# Tuning an antibody against a viral OTU domain

The target is the OTU domain of putative ubiquitin thioesterase 232R from Invertebrate iridescent virus 6: FRMINVPLDGNCMFSVIGRAFNTSSSVIRQHTVDYLRRCKGSFDHIPANIDDPTINWNDYIDRLEEDACWGDNTALFAASLALNFQAHILQVAGGDEGSWIRFGVNETNMGRIVNMGYLDNFHYIALEPF

The starting binder is an antibody Fv: VH: QVQLQESGPGLVKPSETLSLTCTVSGFSVSTSSWHWVRQAPGKGLEWLGVITLGEVTVYNTPFTSRLTISVDTSKNQFSLKLSSVTAADTAVYYCARKYRFGFDHWGQGTLVTVSS VL: EIVLTQSPDFQSVTPKEKVTITCRASQSVRKFLHWYQQKPDQSPKLLIKHASILESGIPSRFSGSGSGTDFTLTINSLEAEDAATYYCQQDYGFLSTFGQGTKLEIK

Structure prediction before any mutation:
């Protein structure tokens, strides 16, 4: 794979997905948010990446809809369901060599795989074949 | 309110598949985050993986080739299958729920011994 | 992989003393660190969630503090029933991990 950096601006997760779908980070973000709004009760546990323990579901979604709001693990799970892809993530932190994490809806007939680098647990980059 | 109960064989032969089921009551298995954790005798807790949103799974790195976690919504259950087991897989296996932060509900645990 | 290292591994303590257990993460987990108590032949029990929030039904002698990489569980006046093994756990990363455990025994 080759590594394609994206701006470190709070949109990086959505930008990486956007490259795979040939669209903007804002389009990916809106698809994700729209999906989350339809999933009443399906996300009654709020993701670990939100420090405010008092945030409710609607407040979380409203914040995530804002430009430059950082995507989290829940947003990535939701994007994978909304856009029907499997994420293959090369996670690299500190001095580690890196490890692959695979998650998302298993293929029945889609086969779309989004390869991502996840650096130091905060920045996403695109991984693309040569 | 929410209760979890592991079930399955207590003895599994080497190279076979370990299969466990967690029965959930008081809450829908289609929501929340459902985890498997194990503890080898005299050892600490080891996180195995999660199924969330009824179908999205994440597995701990050592188990990605051997572990499958799945949901049966009609029975309100989630399950673990661990293939190609060895004696190193002998442990107490727990199912657990995560709601917001941490594992707030645990099953009682079931010992699985891998032995000929 | 986020490694959690607890200190000490073992502590023998007298009732009514203050006990402090530490958990150090190999990289920041912000506040996504939780503490569990496990007594012999029992399931773990959640004590402290999100670094410092006391779980419902847990005695107020238990408290937690910290963020980032350094976390502390405190038992302000140890009771005999607090003899157990204590684990920290992070769920900030995609892969959750536990500390190796701290065993408390009563003198």
């Amino acid at each position: 794979f080759r590594m394609i950096n994206v701006p470190l601006d709070g949109n990086c997760m959505f930008s990486v997905i956007g490259r795979a779908f040939n669209t903007s980070s804002s389009v990916i973000r809106q698809h994700t948010v729209d999906y989350l709004r339809r999933c009443k009760g399906s996300f009654d546990h709020i993701p670990a990446n939100i420090d405010d323990p008092t945030i409710n579901w609607n407040d979380y979604i409203d914040r995530l809809e804002e430009d430059a709001c950082w995507g989290d693990n829940t947003a990535l799970f939701a994007a994978s369901l909304a856009l029907n892809f499997q994420a293959h993530i090369l996670q690299v932190a500190g001095g580690d060599e890196g490890s692959w994490i695979r998650f998302g809806v298993n293929e029945t007939n889609m086969g779309r795989i989004v390869n991502m680098g996840y650096l130091d647990n905060f920045h996403y980059i695109a991984l693309e074949p040569f | 309110q929410v209760q979890l109960q592991e079930s399955g064989p207590g003895l599994v032969k080497p190279s076979e598949t370990l299969s466990l089921t967690c029965t959930v009551s008081g809450f829908s298995v289609s929501t929340s985050s459902w985890h498997w954790v194990r503890q080898a005798p005299g050892k600490g807790l080891e996180w195995l993986g999660v199924i969330t949103l009824g179908e999205v799974t994440v597995y701990n790195t050592p188990f990605t080739s051997r572990l499958t976690i799945s949901v049966d919504t009609s029975k309100n259950q989630f399950s673990l299958k661990l293939s190609s087991v060895t004696a190193a897989d002998t442990a107490v296996y727990y199912c657990a729920r995560k709601y917001r932060f941490g594992f707030d509900h645990w099953g009682q645990g079931t010992l699985v011994t891998v032995s000929s | 992989e986020i490694v959690l290292t607890q200190s000490p591994d073992f502590q023998s303590v007298t009732p009514k003393e203050k006990v402090t257990i530490t958990c150090r993460a190999s990289q920041s987990v912000r506040k996504f660190l939780h503490w569990y108590q496990q007594k012999p032949d029992q399931s773990p029990k959640l004590l402290i969630k999100h670094a410092s929030i006391l779980e419902s039904g847990i005695p107020s002698r238990f408290s937690g503090s910290g963020s980032g990489t350094d976390f502390t569980l405190t038992i302000n006046s140890l009771e005999a029933e607090d003899a157990a093994t204590y684990y920290c756990q992070q769920d900030y990363g995609f892969l959750s991990t536990f500390g190796q455990g701290t065993k408390l025994e009563i003198k």

The site includes a loop running from target Phe43 to Pro53, helical residues such as Asn73 and Phe77, and a strand leading through Phe103 into another loop.

Binder residues are marked HC (heavy chain) or LC (light chain), and unmarked residues belong to the target. Numbering is sequential along each chain. Every structure and outcome here comes from computation, with nothing measured by experiment.

Each round mutates the running best. At first that is the starting design, for which no binding mode can be reliably predicted.

## The light-chain loops, CDR-H1 and their neighbours

Q: Round 1. What do LC R30S, Y92R and L95P do to binding?

A: They weaken predicted binding and are dropped. Proline may restrict the shape of CDR-L3, but neither design has trustworthy contacts to explain the result.

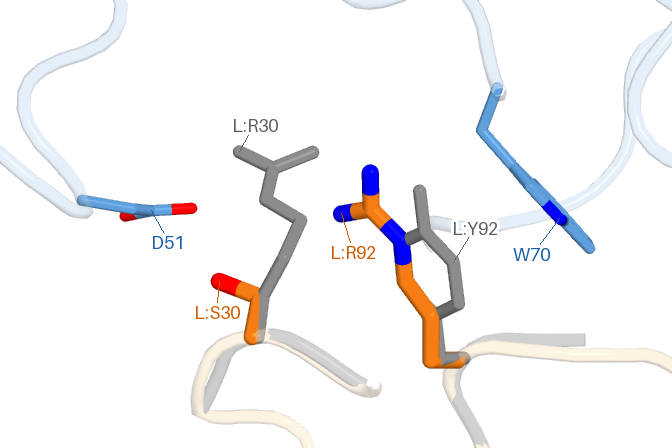
LC Y92R and R30S near target Asp51 and Trp70, with the old binder overlaid on the new pose, old side chains gray, new ones orange and target residues blue. Each close-up shows one of several predicted models, with close polar atoms joined by dashes; the description keeps to bonds found in a majority of the models.

Q: Round 2. Is HC T31K likely to harm binding?

A: No, it is predicted to be neutral. The longer, positive side chain in CDR-H1 rests against His45, but brings no clear advantage and is not kept.

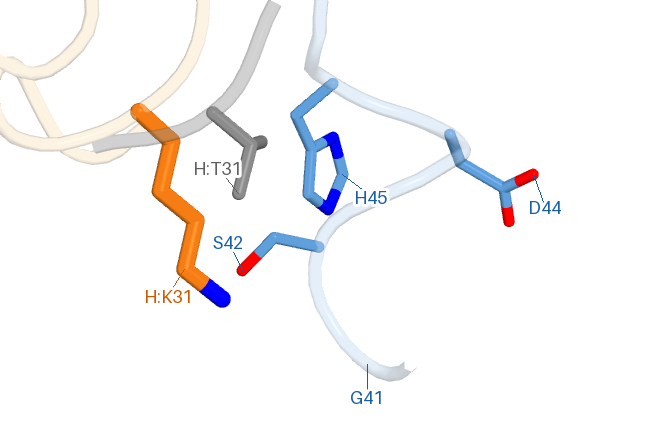
HC T31K beside target Gly41, Ser42, Asp44 and His45.

Q: Round 3. HC S32M and T57V with LC R30Y: good idea or bad idea?

A: Bad idea; predicted binding drops, so the starting design stays. Each mutation makes a polar position more hydrophobic, but the antibody's placement remains too uncertain to say why that hurts.

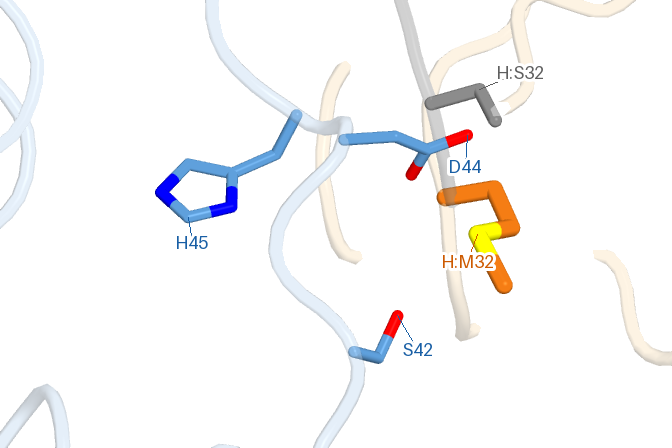
HC S32M near target Ser42, Asp44 and His45.

## CDR-H3 and the loops around it

Q: Round 4. What do HC S33H and F101L with LC Y92A and F94I do to binding?

A: They probably weaken it in the model, and are set aside. Aromatic rings in CDR-H3 and CDR-L3 give way to smaller side chains while CDR-H1 gains a histidine. Without a dependable pose, the cause stays open.

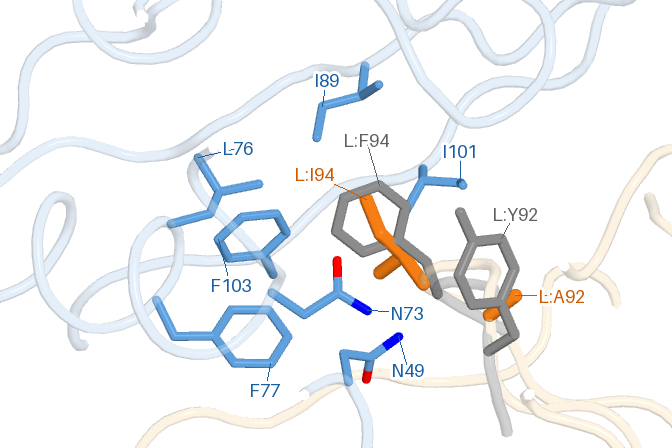
LC F94I and Y92A with target residues including Asn73, Ile89, Ile101 and Phe103.

Q: Round 5. Are HC S32N, K98S and R100M likely to be harmful?

A: Yes, they are predicted to be harmful, and none is kept. CDR-H3 loses two positive charges, though there are no reliable contacts to show whether that matters.

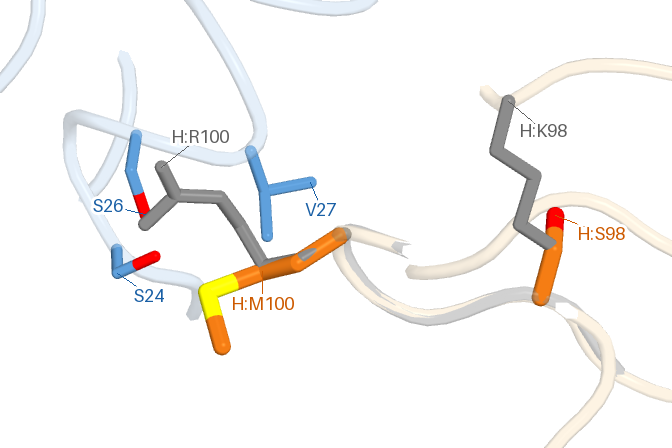
HC R100M and K98S near target Ser24, Ser26 and Val27, with the old binder overlaid on the new pose.

Q: Round 6. HC T31N, L53N and F101Y with LC F32A: good idea or bad idea?

A: Neither, really. Predicted binding holds steady, and the starting design remains the running best. HC Asn53 hydrogen-bonds to Ser42 and leans on Phe77, while HC Asn31 grazes Gly41 and Ser42. HC Tyr101 meets Ile46 and Pro53, and LC Ala32 sits against Ala48. Plausible contacts alone do not guarantee a gain.

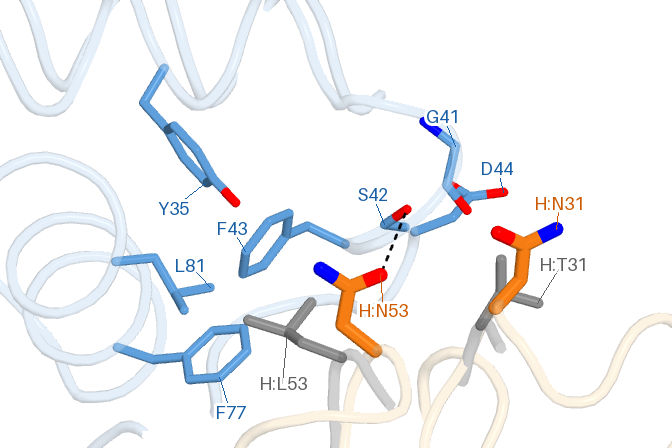
HC L53N and T31N with target residues including Gly41, Ser42 and Phe77.

Q: Round 7. What do HC E55V and F101Y with LC R30K and Y92R do to binding?

A: They strengthen predicted binding, and all four enter the running best. An uncertain placement gives way to a defined interface. HC Val55 uses its backbone to hydrogen-bond with Asn106 and also lies against Asn109. HC Tyr101 bonds to the Ile50 backbone and rests on Pro53. LC Lys30 forms a salt bridge with Asp51, and the LC Arg92 backbone bonds to Asn73.

The chemistry is plausible: tyrosine adds a hydroxyl that phenylalanine lacks, and lysine complements an acidic residue. Still, the mutations arrive together, so none can take the credit alone.

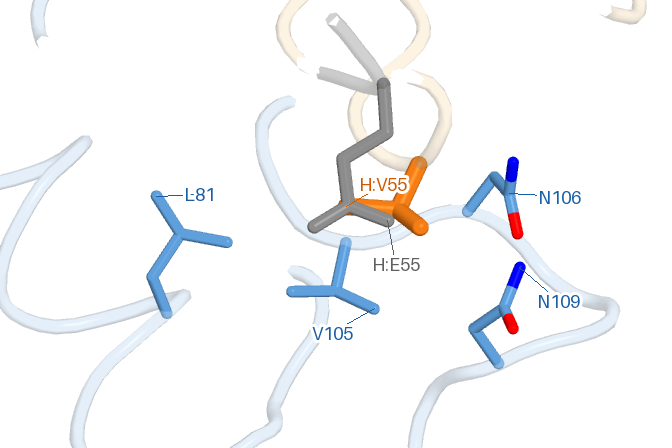
HC E55V beside target Leu81, Val105, Asn106 and Asn109.

## The heavy chain around Pro47 and Phe77

Q: Round 8. Are HC T31K, S33E, L53N and V58N likely to be harmful?

A: Yes, predicted binding falls sharply, and the set is rejected. Beforehand, HC Thr31 brushes Asp44 and His45, HC Ser33 meets Pro47, HC Leu53 meets Phe77, and HC Val58 meets Phe103. Afterwards, the antibody cannot be placed with confidence. Putting several charged or polar groups against largely nonpolar surfaces may be too costly.

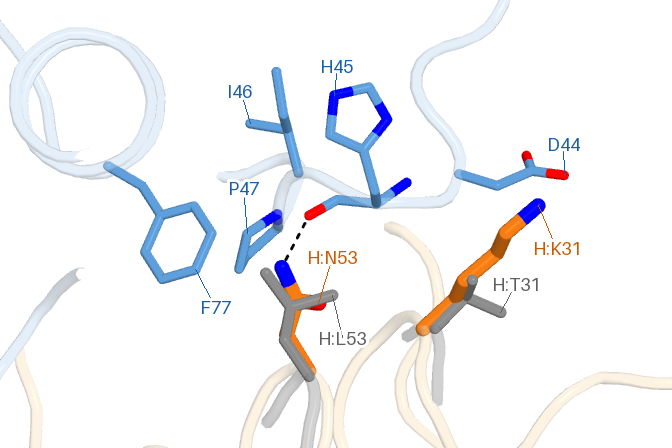
HC L53N and T31K near target Asp44 to Pro47 and Phe77, with the old binder overlaid on the new pose.

Q: Round 9. HC L53N on its own: good idea or bad idea?

A: Neither; modelled binding stays about level, and leucine is retained. Asparagine touches Phe77 just as leucine does. Nearby, HC Val56 picks up Phe103, HC Thr57 bonds to the Val105 backbone, and HC Val58 shifts from Phe103 to Ile101. HC Ser33 loses Pro47, and HC Lys98 loses its bond to Asn49. This mutation alone therefore does not account for round 8.

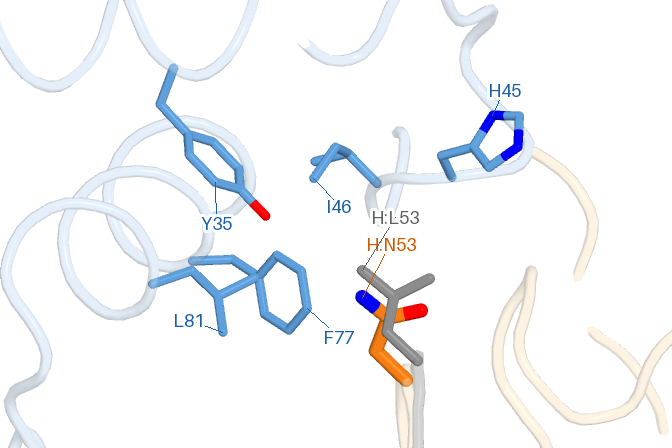
HC L53N among target Tyr35, His45, Ile46, Phe77 and Leu81.

Q: Round 10. What does HC T52L do to binding?

A: It probably weakens predicted binding, so threonine stays. Both side chains touch Pro47 and Phe77, but the neighbours rearrange. HC Leu53 moves from Phe77 to Leu81, HC Val58 reaches Phe77, HC Phe27 reaches Asp44, and HC Ser33 leaves Pro47. The extra bulk may jostle this patch without improving the fit.

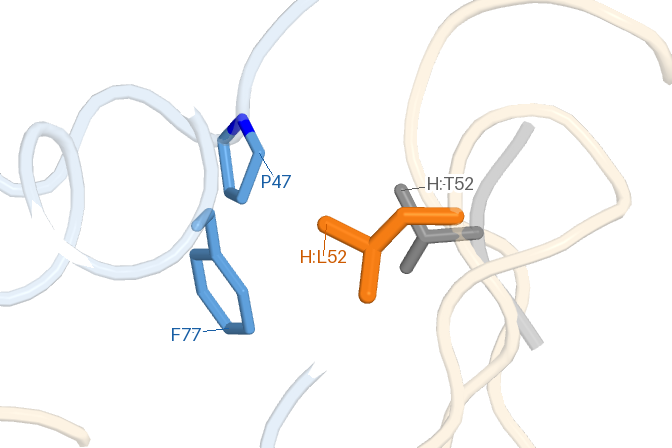
HC T52L against target Pro47 and Phe77.

## The target loop from His45 to Asp51

Q: Round 11. Are HC T31K and K98R with LC F32V likely to be harmful?

A: No, they are predicted to be beneficial, and all three are carried forward. Where HC Lys98 bonds to Asn49, HC Arg98 bonds to the backbone of His45 and Ile46. Arginine's broad guanidinium group is well suited to bridging carbonyls, which may help here.

LC Phe32 lies against Asn49, Ile50 and Asp51, whereas the smaller valine only skims Ala48 and Asn49. HC Lys31 gives up threonine's faint contacts and finds no lasting partner. Elsewhere, HC Thr52 trades Pro47 for His45, LC Arg92 gains Asn49, HC Ser33 leaves Pro47, and HC Leu53 leaves Phe77. The gain belongs to the set as a whole.

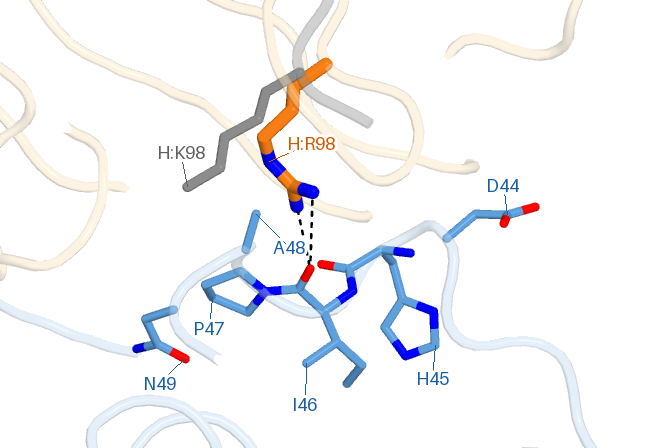
HC K98R beside target residues Asp44 to Asn49.

## CDR-H2 at Gly104, and the wider interface

Q: Round 12. HC T57H and R98Y with LC Q27S and R92H: good idea or bad idea?

A: Bad idea; predicted binding drops steeply, and the running best stands. Every replaced residue makes a hydrogen bond: HC Thr57 to Gly104, HC Arg98 to His45 and Ile46, LC Gln27 to Asn121, and LC Arg92 to Asn73. The mutant has no dependable pose. Disturbing so many polar contacts at once may be responsible, but the effects cannot be separated.

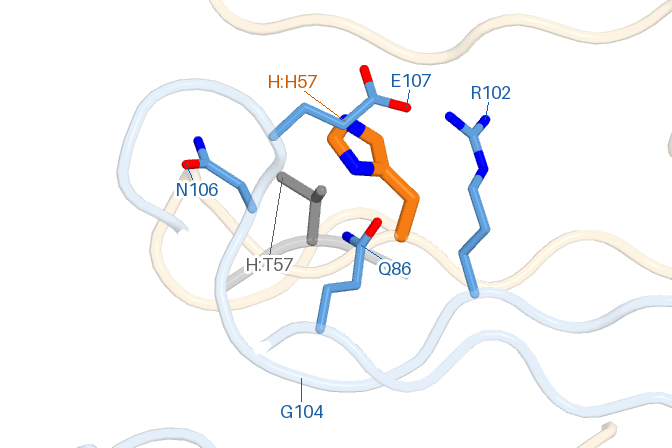
HC T57H near target Gln86, Arg102, Gly104, Asn106 and Glu107.

Q: Round 13. What does HC V56A do to binding?

A: It strengthens predicted binding and joins the running best. Valine touches Phe77, Leu81, Gly104 and Val105, while alanine keeps only Phe77 and Gly104. Losing contacts does not itself explain a gain. One inference is that a smaller side chain lets the flanking backbone sit more comfortably against Gly104 and Asn106.

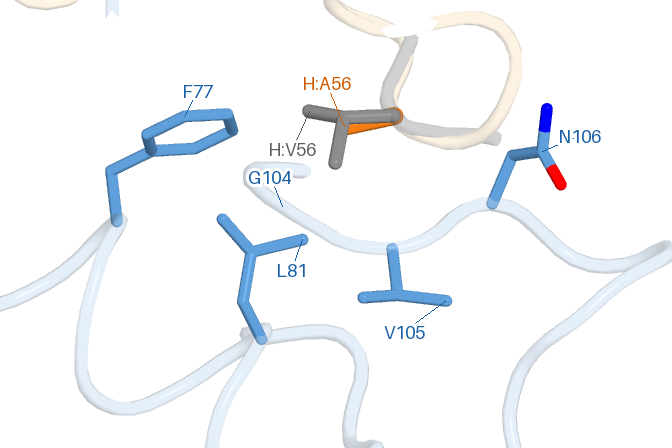
HC V56A among target Phe77, Leu81, Gly104, Val105 and Asn106.

Q: Round 14. Are HC S32A, T52L and T57S with LC K30S likely to be harmful?

A: No, they are predicted to be neutral together, and are not adopted. HC Ser57 preserves the backbone bond to Gly104 but loses threonine's contact with Asn106. LC Ser30 replaces the Asp51 salt bridge with a hydrogen bond, and LC Arg92 loses its bond to Asn73.

New contacts may offset these losses. HC Leu52 adds Ile46 to Phe77, HC Leu53 reaches Ser42, and HC Arg100 and HC Tyr101 meet Pro47. At HC position 32, a faint touch moves from Asp44 to His45.

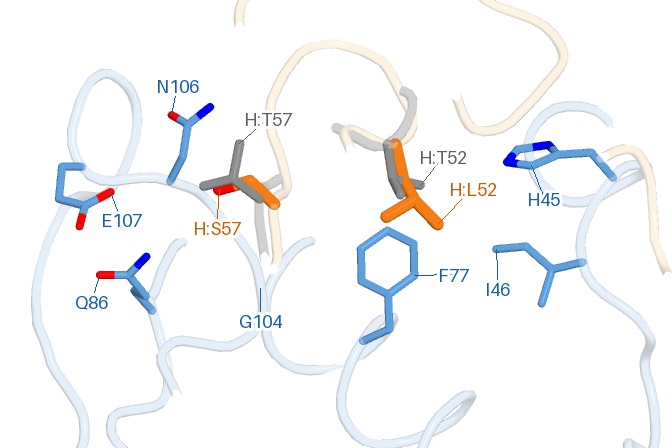
HC T57S and T52L with target residues including Ile46, Phe77, Gly104 and Asn106.

## The whole interface

The best design comes from round 13. It has a confidently modelled interface and is predicted to bind far better than the start. It carries HC T31K, E55V, V56A, K98R and F101Y, plus LC R30K, F32V and Y92R.

Its sequence is: VH: QVQLQESGPGLVKPSETLSLTCTVSGFSVSKSSWHWVRQAPGKGLEWLGVITLGVATVYNTPFTSRLTISVDTSKNQFSLKLSSVTAADTAVYYCARRYRYGFDHWGQGTLVTVSS VL: EIVLTQSPDFQSVTPKEKVTITCRASQSVKKVLHWYQQKPDQSPKLLIKHASILESGIPSRFSGSGSGTDFTLTINSLEAEDAATYYCQQDRGFLSTFGQGTKLEIK

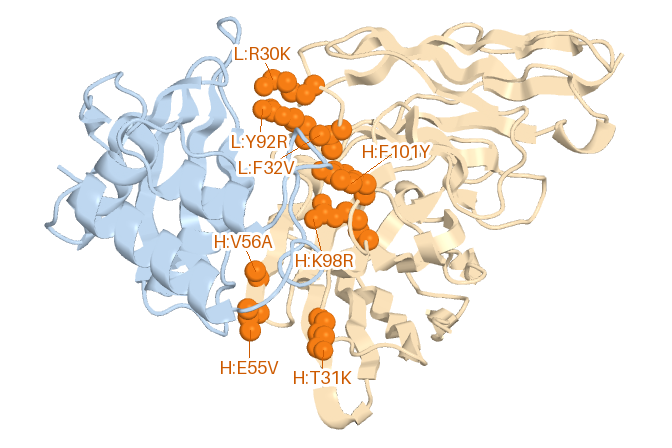
The final complex, with the target pale blue, the binder pale orange and side chains that differ from the start as orange spheres.

The predictions favor a CDR-H2 that pairs backbone to backbone with the target, HC Val55 with Asn106 and HC Thr57 with Gly104. Between them, alanine suits HC position 56 better than valine, the only gain traced to a single mutation.

They also favor covering the nonpolar surfaces. HC Thr52 and HC Ala56 meet Phe77, HC Val58 meets Phe103, and LC Leu95 meets Ile101. The aromatic LC Phe94 nestles among Asn73, Ile89, Gln91, Ile101, Phe103 and Tyr118, while HC Tyr101, LC His50 and LC Ile53 gather around Pro53.

For polar partners, the favored design offers positive LC Lys30 and LC Arg92 to Asp51, and the amide of LC Gln27 to Asn121. HC Arg98 arrives in a beneficial set, though its bonds to the target backbone are not among the final model's main contacts.

The predictions argue against extra bulk at HC position 56, and show no benefit from leucine at HC position 52. The steepest predicted losses come from adding several polar or charged groups along the Pro47, Phe77 and Phe103 surface, or from replacing several hydrogen-bonding residues at once.